A methionine on one of the target's helices lay at the centre of this binding site, surrounded by side chains from all three CDRs of a 121-residue nanobody (VHH). The target was the polyhydroxyalkanoic acid system protein of an Oceanospirillaceae bacterium, possibly a single domain of it. Every structure described here was computed, and every statement about binding is a prediction, not a measurement.

Target sequence: MAKVSIQYPHQLTLNEAREAAEHFAEKLHAKLAVNYSWQGDTMQLERQGVRGALILAPGQVTIELQLNMMLTPMQGQIEAEIRRQLEKYLG

Starting nanobody: QVQLQESGGGLVQAGGSLRLSCAASRSLAYGTILNWYRQPPGMQRELVATIHGDDTANYADSVKGRFTISRDRARNTVYLQMNSLKPEDTGVYYCNALNILLRELELSDYWGQGTQVTVSS

The predicted pose of the binder on its target:
Amino acid sequence: MAKVSIQYPHQLTLNEAREAAEHFAEKLHAKLAVNYSWQGDTMQLERQGVRGALILAPGQVTIELQLNMMLTPMQGQIEAEIRRQLEKYLG
Amino acid sequence: QVQLQESGGGLVQAGGSLRLSCAASRSLAYGTILNWYRQPPGMQRELVATIHGDDTANYADSVKGRFTISRDRARNTVYLQMNSLKPEDTGVYYCNALNILLRELELSDYWGQGTQVTVSS
């Protein structure tokens, strides 16, 4: 499995970051069939081909994904798009 | 809307070969990822092979060197050539088409009804 690990700084409060993450997750669910659930300040993510987590901390969000063989060739594109989305929601 | 129909399954002795076909009801976008999955008896469905829009192919470790995924774009058909079959290859084989538009966060996902493959010892 290919792995994506991103640490992205933000200037939001933890509550604001959680709201942004929830809105992003709702869009992922609606458009990419990603299921999500919260465990404390960690959002678990799962869909066909992807398993991972979005971890909230003061001043930083961490995203960790495992990609199956279907999506492994797209690892660079997925990482780039995640960084673009993080800038959109947290920037 | 795309409809997928698998064919070519059946009963075969260990060491034998089968060729599965998956016909699409219309032409698929070039960025579409095409997959073969299988569901062994009493087990969860598992990914077997993938072919990307640029014809790059990937395989589960359990089938590498024995199975080959390919496509005929003119016939809108994806194939899975299965050689050196083992009883553990027994299961229902499903064709799947997945189109992911990452920048638009859009997904289109289509499944066939499956075709049974049984490999006897």

Residues are numbered sequentially along each chain, not by an antibody scheme. The central methionine was target M70, enclosed by binder I33, N35, T50 and L98, with binder H52 hydrogen-bonded to its backbone. Binder L47 and N58 met the neighbouring target M69. CDR3 reached across the helices, placing L102 among target M74, Q77, I78 and E81, and L105 against target K27, K31 and L32. Each mutant was made from the current lead, the best design up to that point, and compared with it.

L102V, in CDR3, ranked far worse than the starting design. The leucine had nestled among target M74, Q77, I78 and E81, whereas the mutant could not be placed on the target with confidence. Valine is also hydrophobic, but it is a carbon shorter and branches next to the backbone, so it probably could not reach as far into this patch.

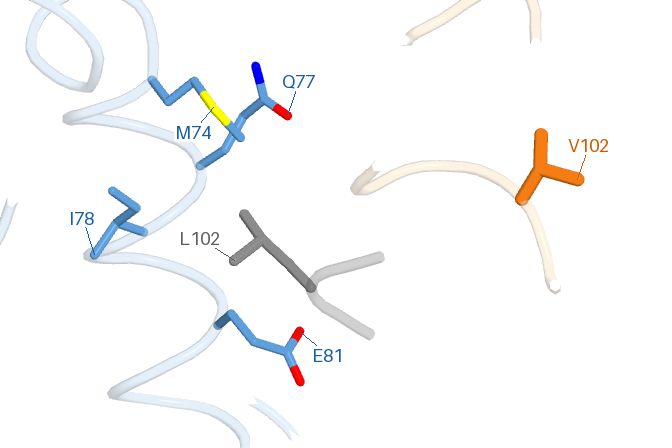
L102V overlaid on the earlier pose near target M74, Q77, I78 and E81, with the old side chain in gray, the new one in orange and target residues in blue. Each close-up shows one of several predicted models, with close polar atoms joined by dashes; the discussion ignores those that don't recur across predictions.

N58L, in CDR2, improved predicted binding. The asparagine had touched target M69, and leucine kept that contact while extending to target P73. Methionine and proline side chains offer an amide little to hydrogen-bond with, so a nonpolar residue of similar size was plausibly the better match. This mutant became the current lead.

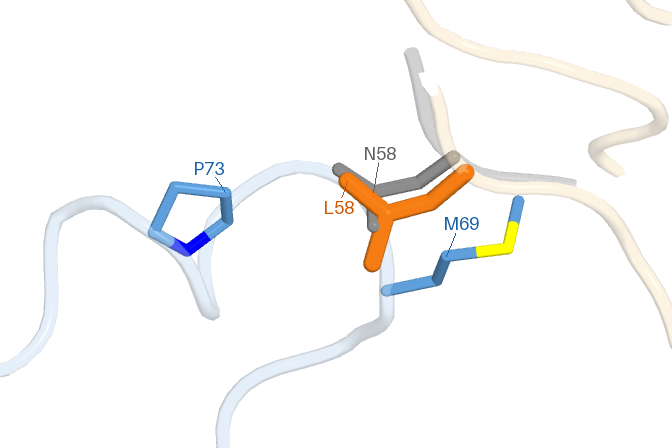
N58L with target M69 and P73.

With G31T, in CDR1, predicted affinity increased. Neither the glycine nor the threonine made a lasting contact with the target, so the interface offered no explanation. Threonine may have restricted a flexible loop, though that is conjecture. The replacement was carried forward.

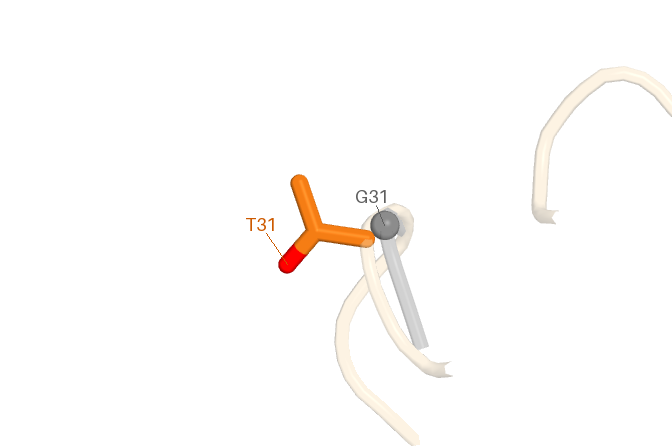
G31T, with no target residue near enough to be drawn.

I33T, also in CDR1, sharply reduced predicted binding. Isoleucine had pressed against target M70, which threonine only grazed. Binder H52 gained a contact with M70 and a hydrogen bond to the backbone of target M69, but binder L47 lost M70 and binder L58 lost target P73. The smaller, more polar side chain seems to have left the methionine poorly covered and let its neighbours shift.

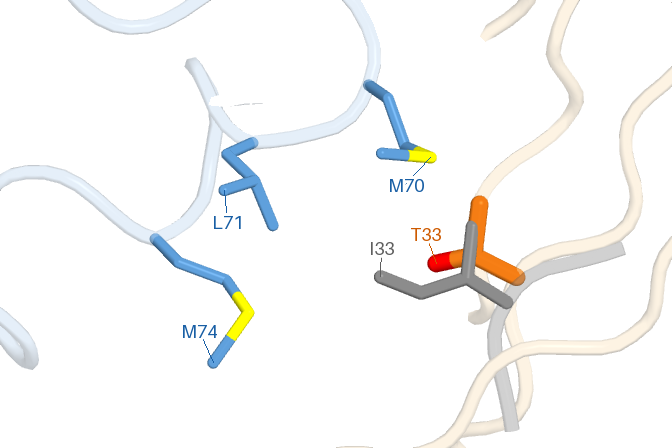
I33T with target M70, L71 and M74.

Y59P, in CDR2, left predicted binding essentially unchanged. Tyrosine and proline both made only glancing contact with target M69. That so drastic a change in chemistry mattered so little suggested that this side chain contributed little to the interface. The current lead kept its tyrosine.

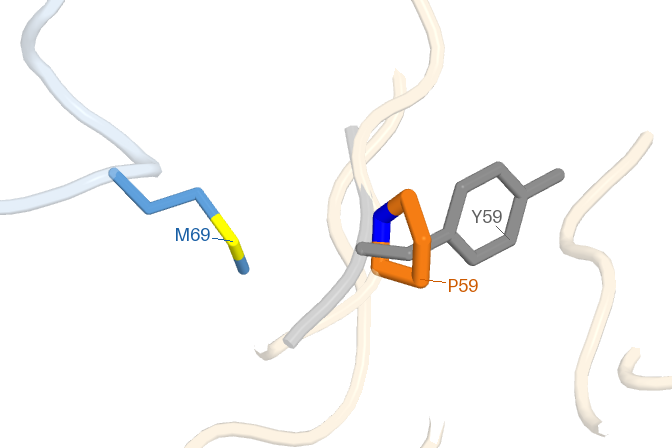
Y59P with target M69.

The L58V mutant ranked worse. Leucine had spanned target M69 and P73, while valine held only M69. Nearby, binder A60 picked up a contact with M69 and binder T50 lost one. Both asparagine and valine missed P73 and both ranked below leucine, which suggested that this position needed enough nonpolar reach to meet the proline.

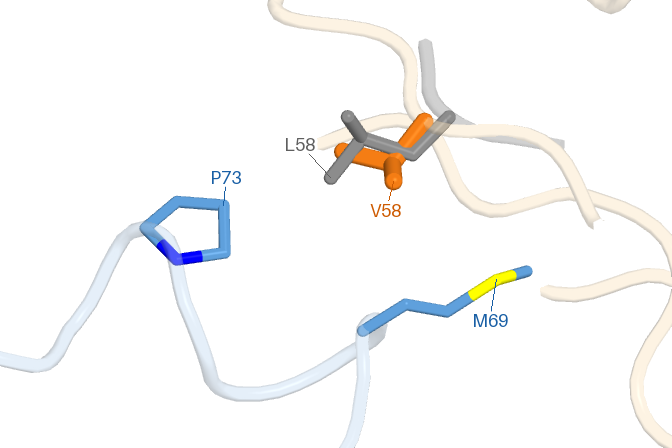
L58V with target M69 and P73.

H52D in CDR2, combined with L98F and E104D in CDR3, caused a large decrease in predicted affinity. No reliable complex was modelled. In the current lead, H52 had bonded to the backbone of target M70 and rested against target P73, L98 had touched M70, and E104 had no steady partner. Aspartate would put a charge beside a nonpolar surface and normally cannot donate a hydrogen bond, making it a plausible cause, but this mutant could not separate the three replacements.

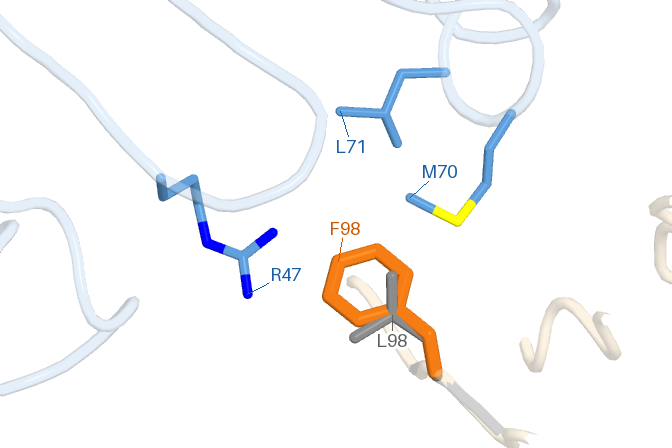
L98F overlaid on the earlier pose, with target R47, M70 and L71.

Predicted binding was reduced by H52F alone. Phenylalanine lay against target M70 and P73 but could not reproduce the histidine's hydrogen bond to the M70 backbone. Binder I33 also lost M70, binder T50 lost target M69, and the hydrogen bond from binder Y37 to target Q48 disappeared. A new salt bridge between binder D109 and target R47 did not make up the difference. Histidine probably suited this spot because it offered both a flat ring and a polar nitrogen.

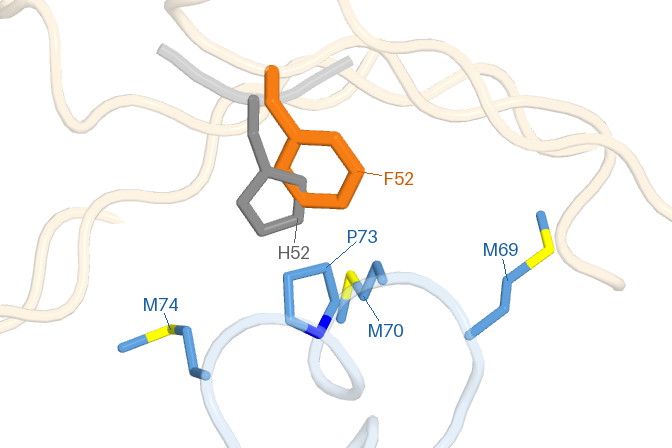
H52F with target M69, M70, P73 and M74.

A mutant carrying I33F, H52L and R103T ranked far worse. Its position on the target was too uncertain for contacts to be assigned. It changed two residues beside target M70, adding bulk at binder position 33 and removing the hydrogen-bonding group at 52. It also took away the CDR3 arginine that had lain against the like-charged target R84. Any benefit from relieving that repulsion was hidden, and no single replacement could be blamed.

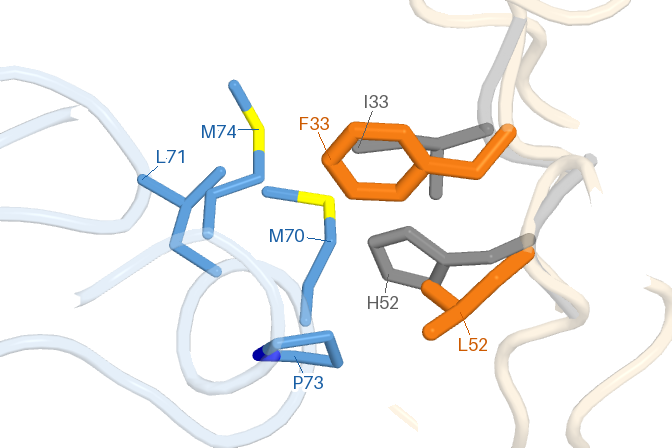
I33F and H52L overlaid on the earlier pose, with target M70, L71, P73 and M74.

L105Y, in CDR3, greatly decreased predicted affinity. Tyrosine kept the leucine's contacts with target K27, K31 and L32, added target L28, and formed hydrogen bonds to target E81 and Q85. The only loss was between binder T50 and target M69, so the contacts did not account for the result. The rigid ring may have fitted awkwardly between the helices. A richer set of contacts was evidently no guarantee of a better rank.

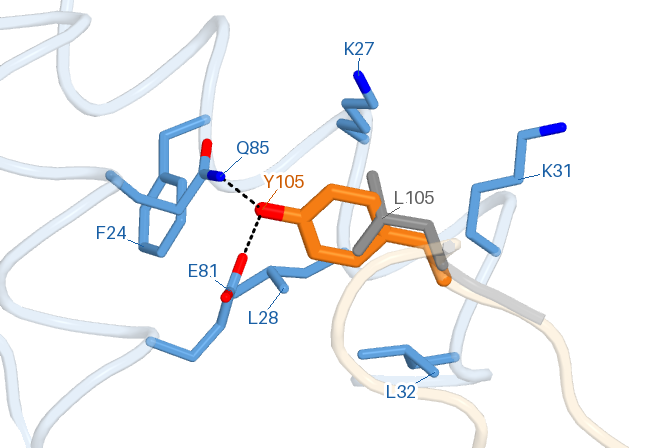
L105Y with target F24, K27, L28, K31, L32, E81 and Q85.

After T50M, in CDR2, predicted binding was greatly reduced. The compact threonine had sat against both target M69 and M70, and with methionine in its place the prediction settled on no trustworthy arrangement. The longer side chain probably crowded the space that the target's own methionines occupied.

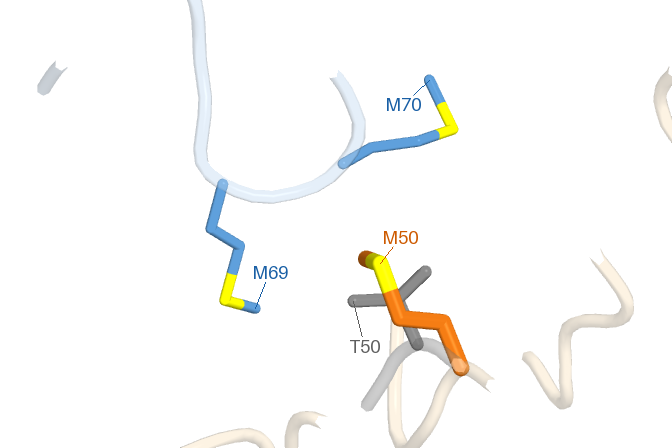
T50M with target M69 and M70.

Together, the CDR3 replacements L98F, L105M and E106K improved predicted binding. F98 retained the contact with target M70 and also reached target R47, where an aromatic ring can lie favourably against an arginine. M105 added target L28 to K27, K31 and L32, perhaps because a flexible, unbranched chain could adapt where tyrosine could not. Position 106 stayed peripheral, with glutamate brushing target K31 and L32 and lysine brushing only L32. Elsewhere, binder I100 gained contacts with target L32 and M74, while binder Y37 lost its hydrogen bond to target Q48.

The gain could not be credited to any one replacement, although it showed that F98, also present in the earlier H52D mutant, could be accommodated. All three were carried forward in the current lead.

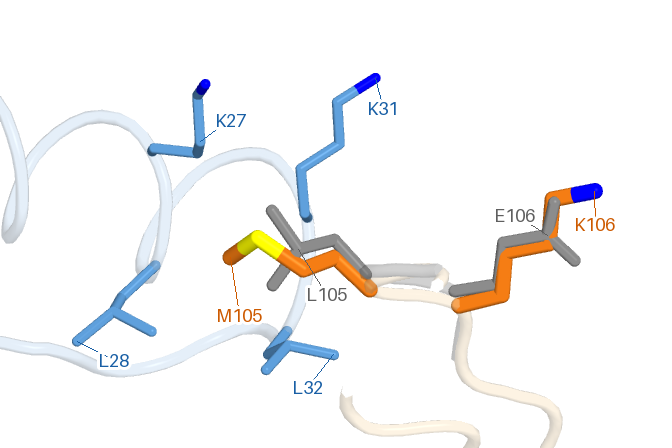
L105M and E106K with target K27, L28, K31 and L32.

The CDR1 mutant N35H ranked far worse. Histidine touched target M70 just as asparagine had, but binder I33 and T50 both lost contact with that methionine. The larger ring appeared to keep its own contact at the expense of the surrounding pocket.

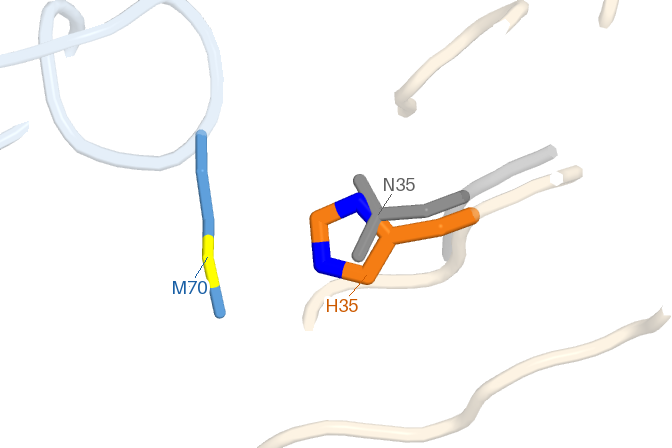
N35H with target M70.

Combining L58E, F98L and L102V led to a steep decrease in predicted affinity. No dependable binding mode emerged. The mutant put a charge where leucine had met target M69 and P73, removed the ring that had touched target R47 and M70, and shortened the side chain among target M74, Q77, I78 and E81. L102V alone had been similarly disruptive in the starting design and may have sufficed here, so little could be concluded about the other two.

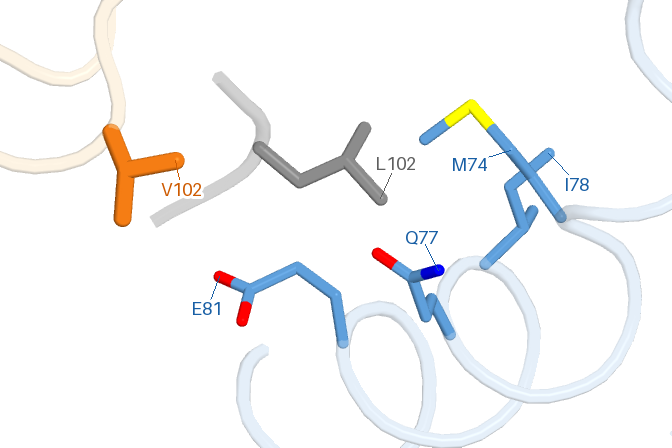
L102V overlaid on the earlier pose, with target M74, Q77, I78 and E81.

T50F reduced predicted binding by a wide margin. Like threonine, phenylalanine contacted target M69 and M70, but binder L58 lost M69 and binder F98 exchanged target R47 for target L71. Taken with T50M, this suggested that position 50 had little room, even for hydrophobic side chains that seem natural partners for methionine.

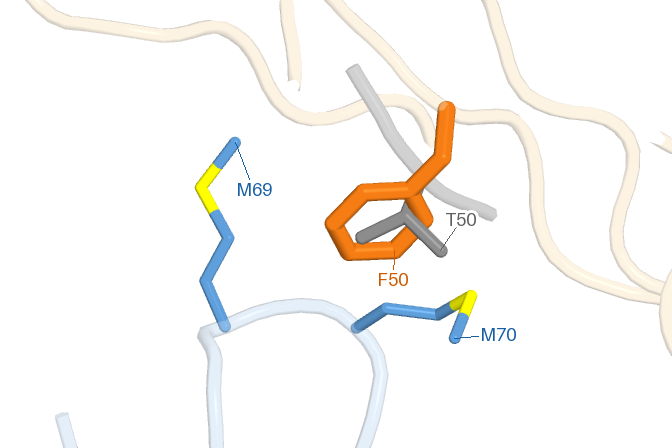
T50F with target M69 and M70.

With I33H the design ranked far worse. Histidine kept the isoleucine's contact with target M70 and added target M74. Binder F98 again moved from target R47 to L71, while binder D109 formed a salt bridge with R47 and binder W111 met target Q48. These additions may have reflected a shifted fit. Threonine and histidine are both more polar than isoleucine and differ from it in shape, so the position probably required a closely fitting aliphatic side chain.

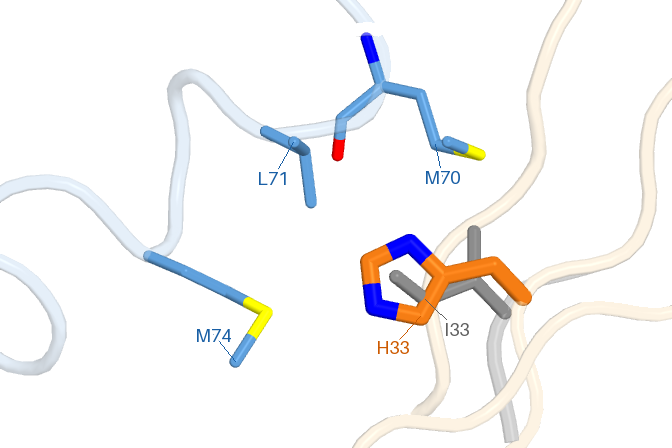
I33H with target M70, L71 and M74.

Predicted binding was about the same after Y59F. With or without the hydroxyl, the ring only skimmed target M69, in keeping with the indifference seen for proline. The replacement was not carried forward.

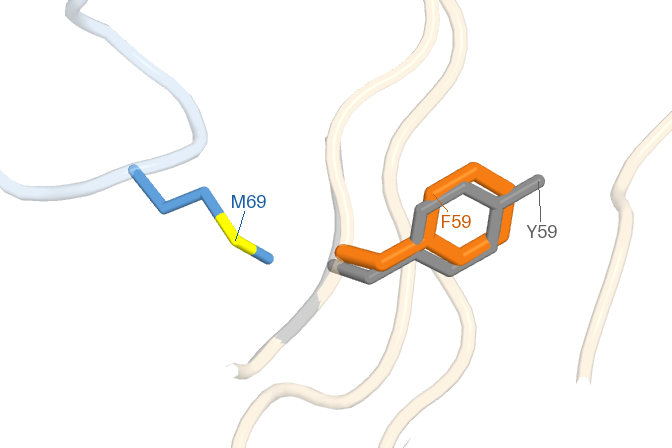
Y59F with target M69.

The best design overall carried G31T, N58L, L98F, L105M and E106K. It ranked far better than the starting nanobody, and its interface was predicted with confidence.

Final nanobody: QVQLQESGGGLVQAGGSLRLSCAASRSLAYTTILNWYRQPPGMQRELVATIHGDDTALYADSVKGRFTISRDRARNTVYLQMNSLKPEDTGVYYCNAFNILLREMKLSDYWGQGTQVTVSS

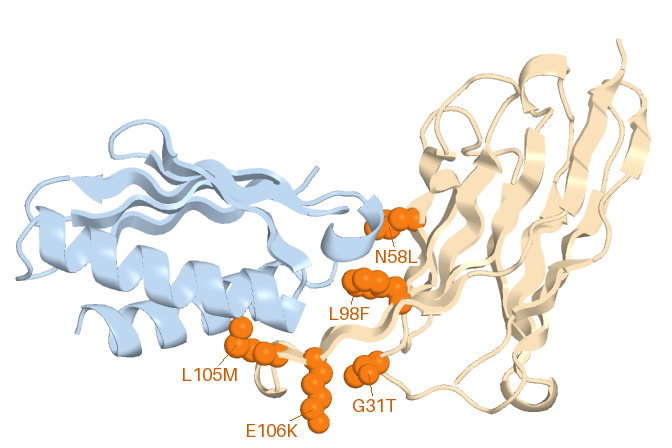
The final complex, with the target in pale blue, the binder in pale orange and the side chains that differ from the start as orange spheres.

The predictions favoured a snug, largely nonpolar enclosure for target M69 and M70. On the binder, that meant an aliphatic isoleucine at 33, compact residues at 35 and 50, and a histidine at 52 to bond with the M70 backbone, supported by framework L47. Leucine at 58 had the reach to join target M69 to P73. In CDR3 they favoured a full-length leucine at 102 against target M74, Q77, I78 and E81. Phenylalanine at 98, beside target R47 and M70, and flexible methionine at 105, against target K27, L28, K31 and L32, were supported only as a set with K106. Threonine was preferred to glycine at binder position 31 for unclear reasons, and position 59 was tolerant.

The predictions argued against added bulk at binder positions 35 and 50, polar residues at 33, loss of the hydrogen bond at 52, shortening to valine at 58 or 102, and tyrosine at 105. Extra hydrogen bonds or salt bridges did not rescue the mutants that gained them, and most of those mutants had also disturbed the fit around the target's two adjacent methionines.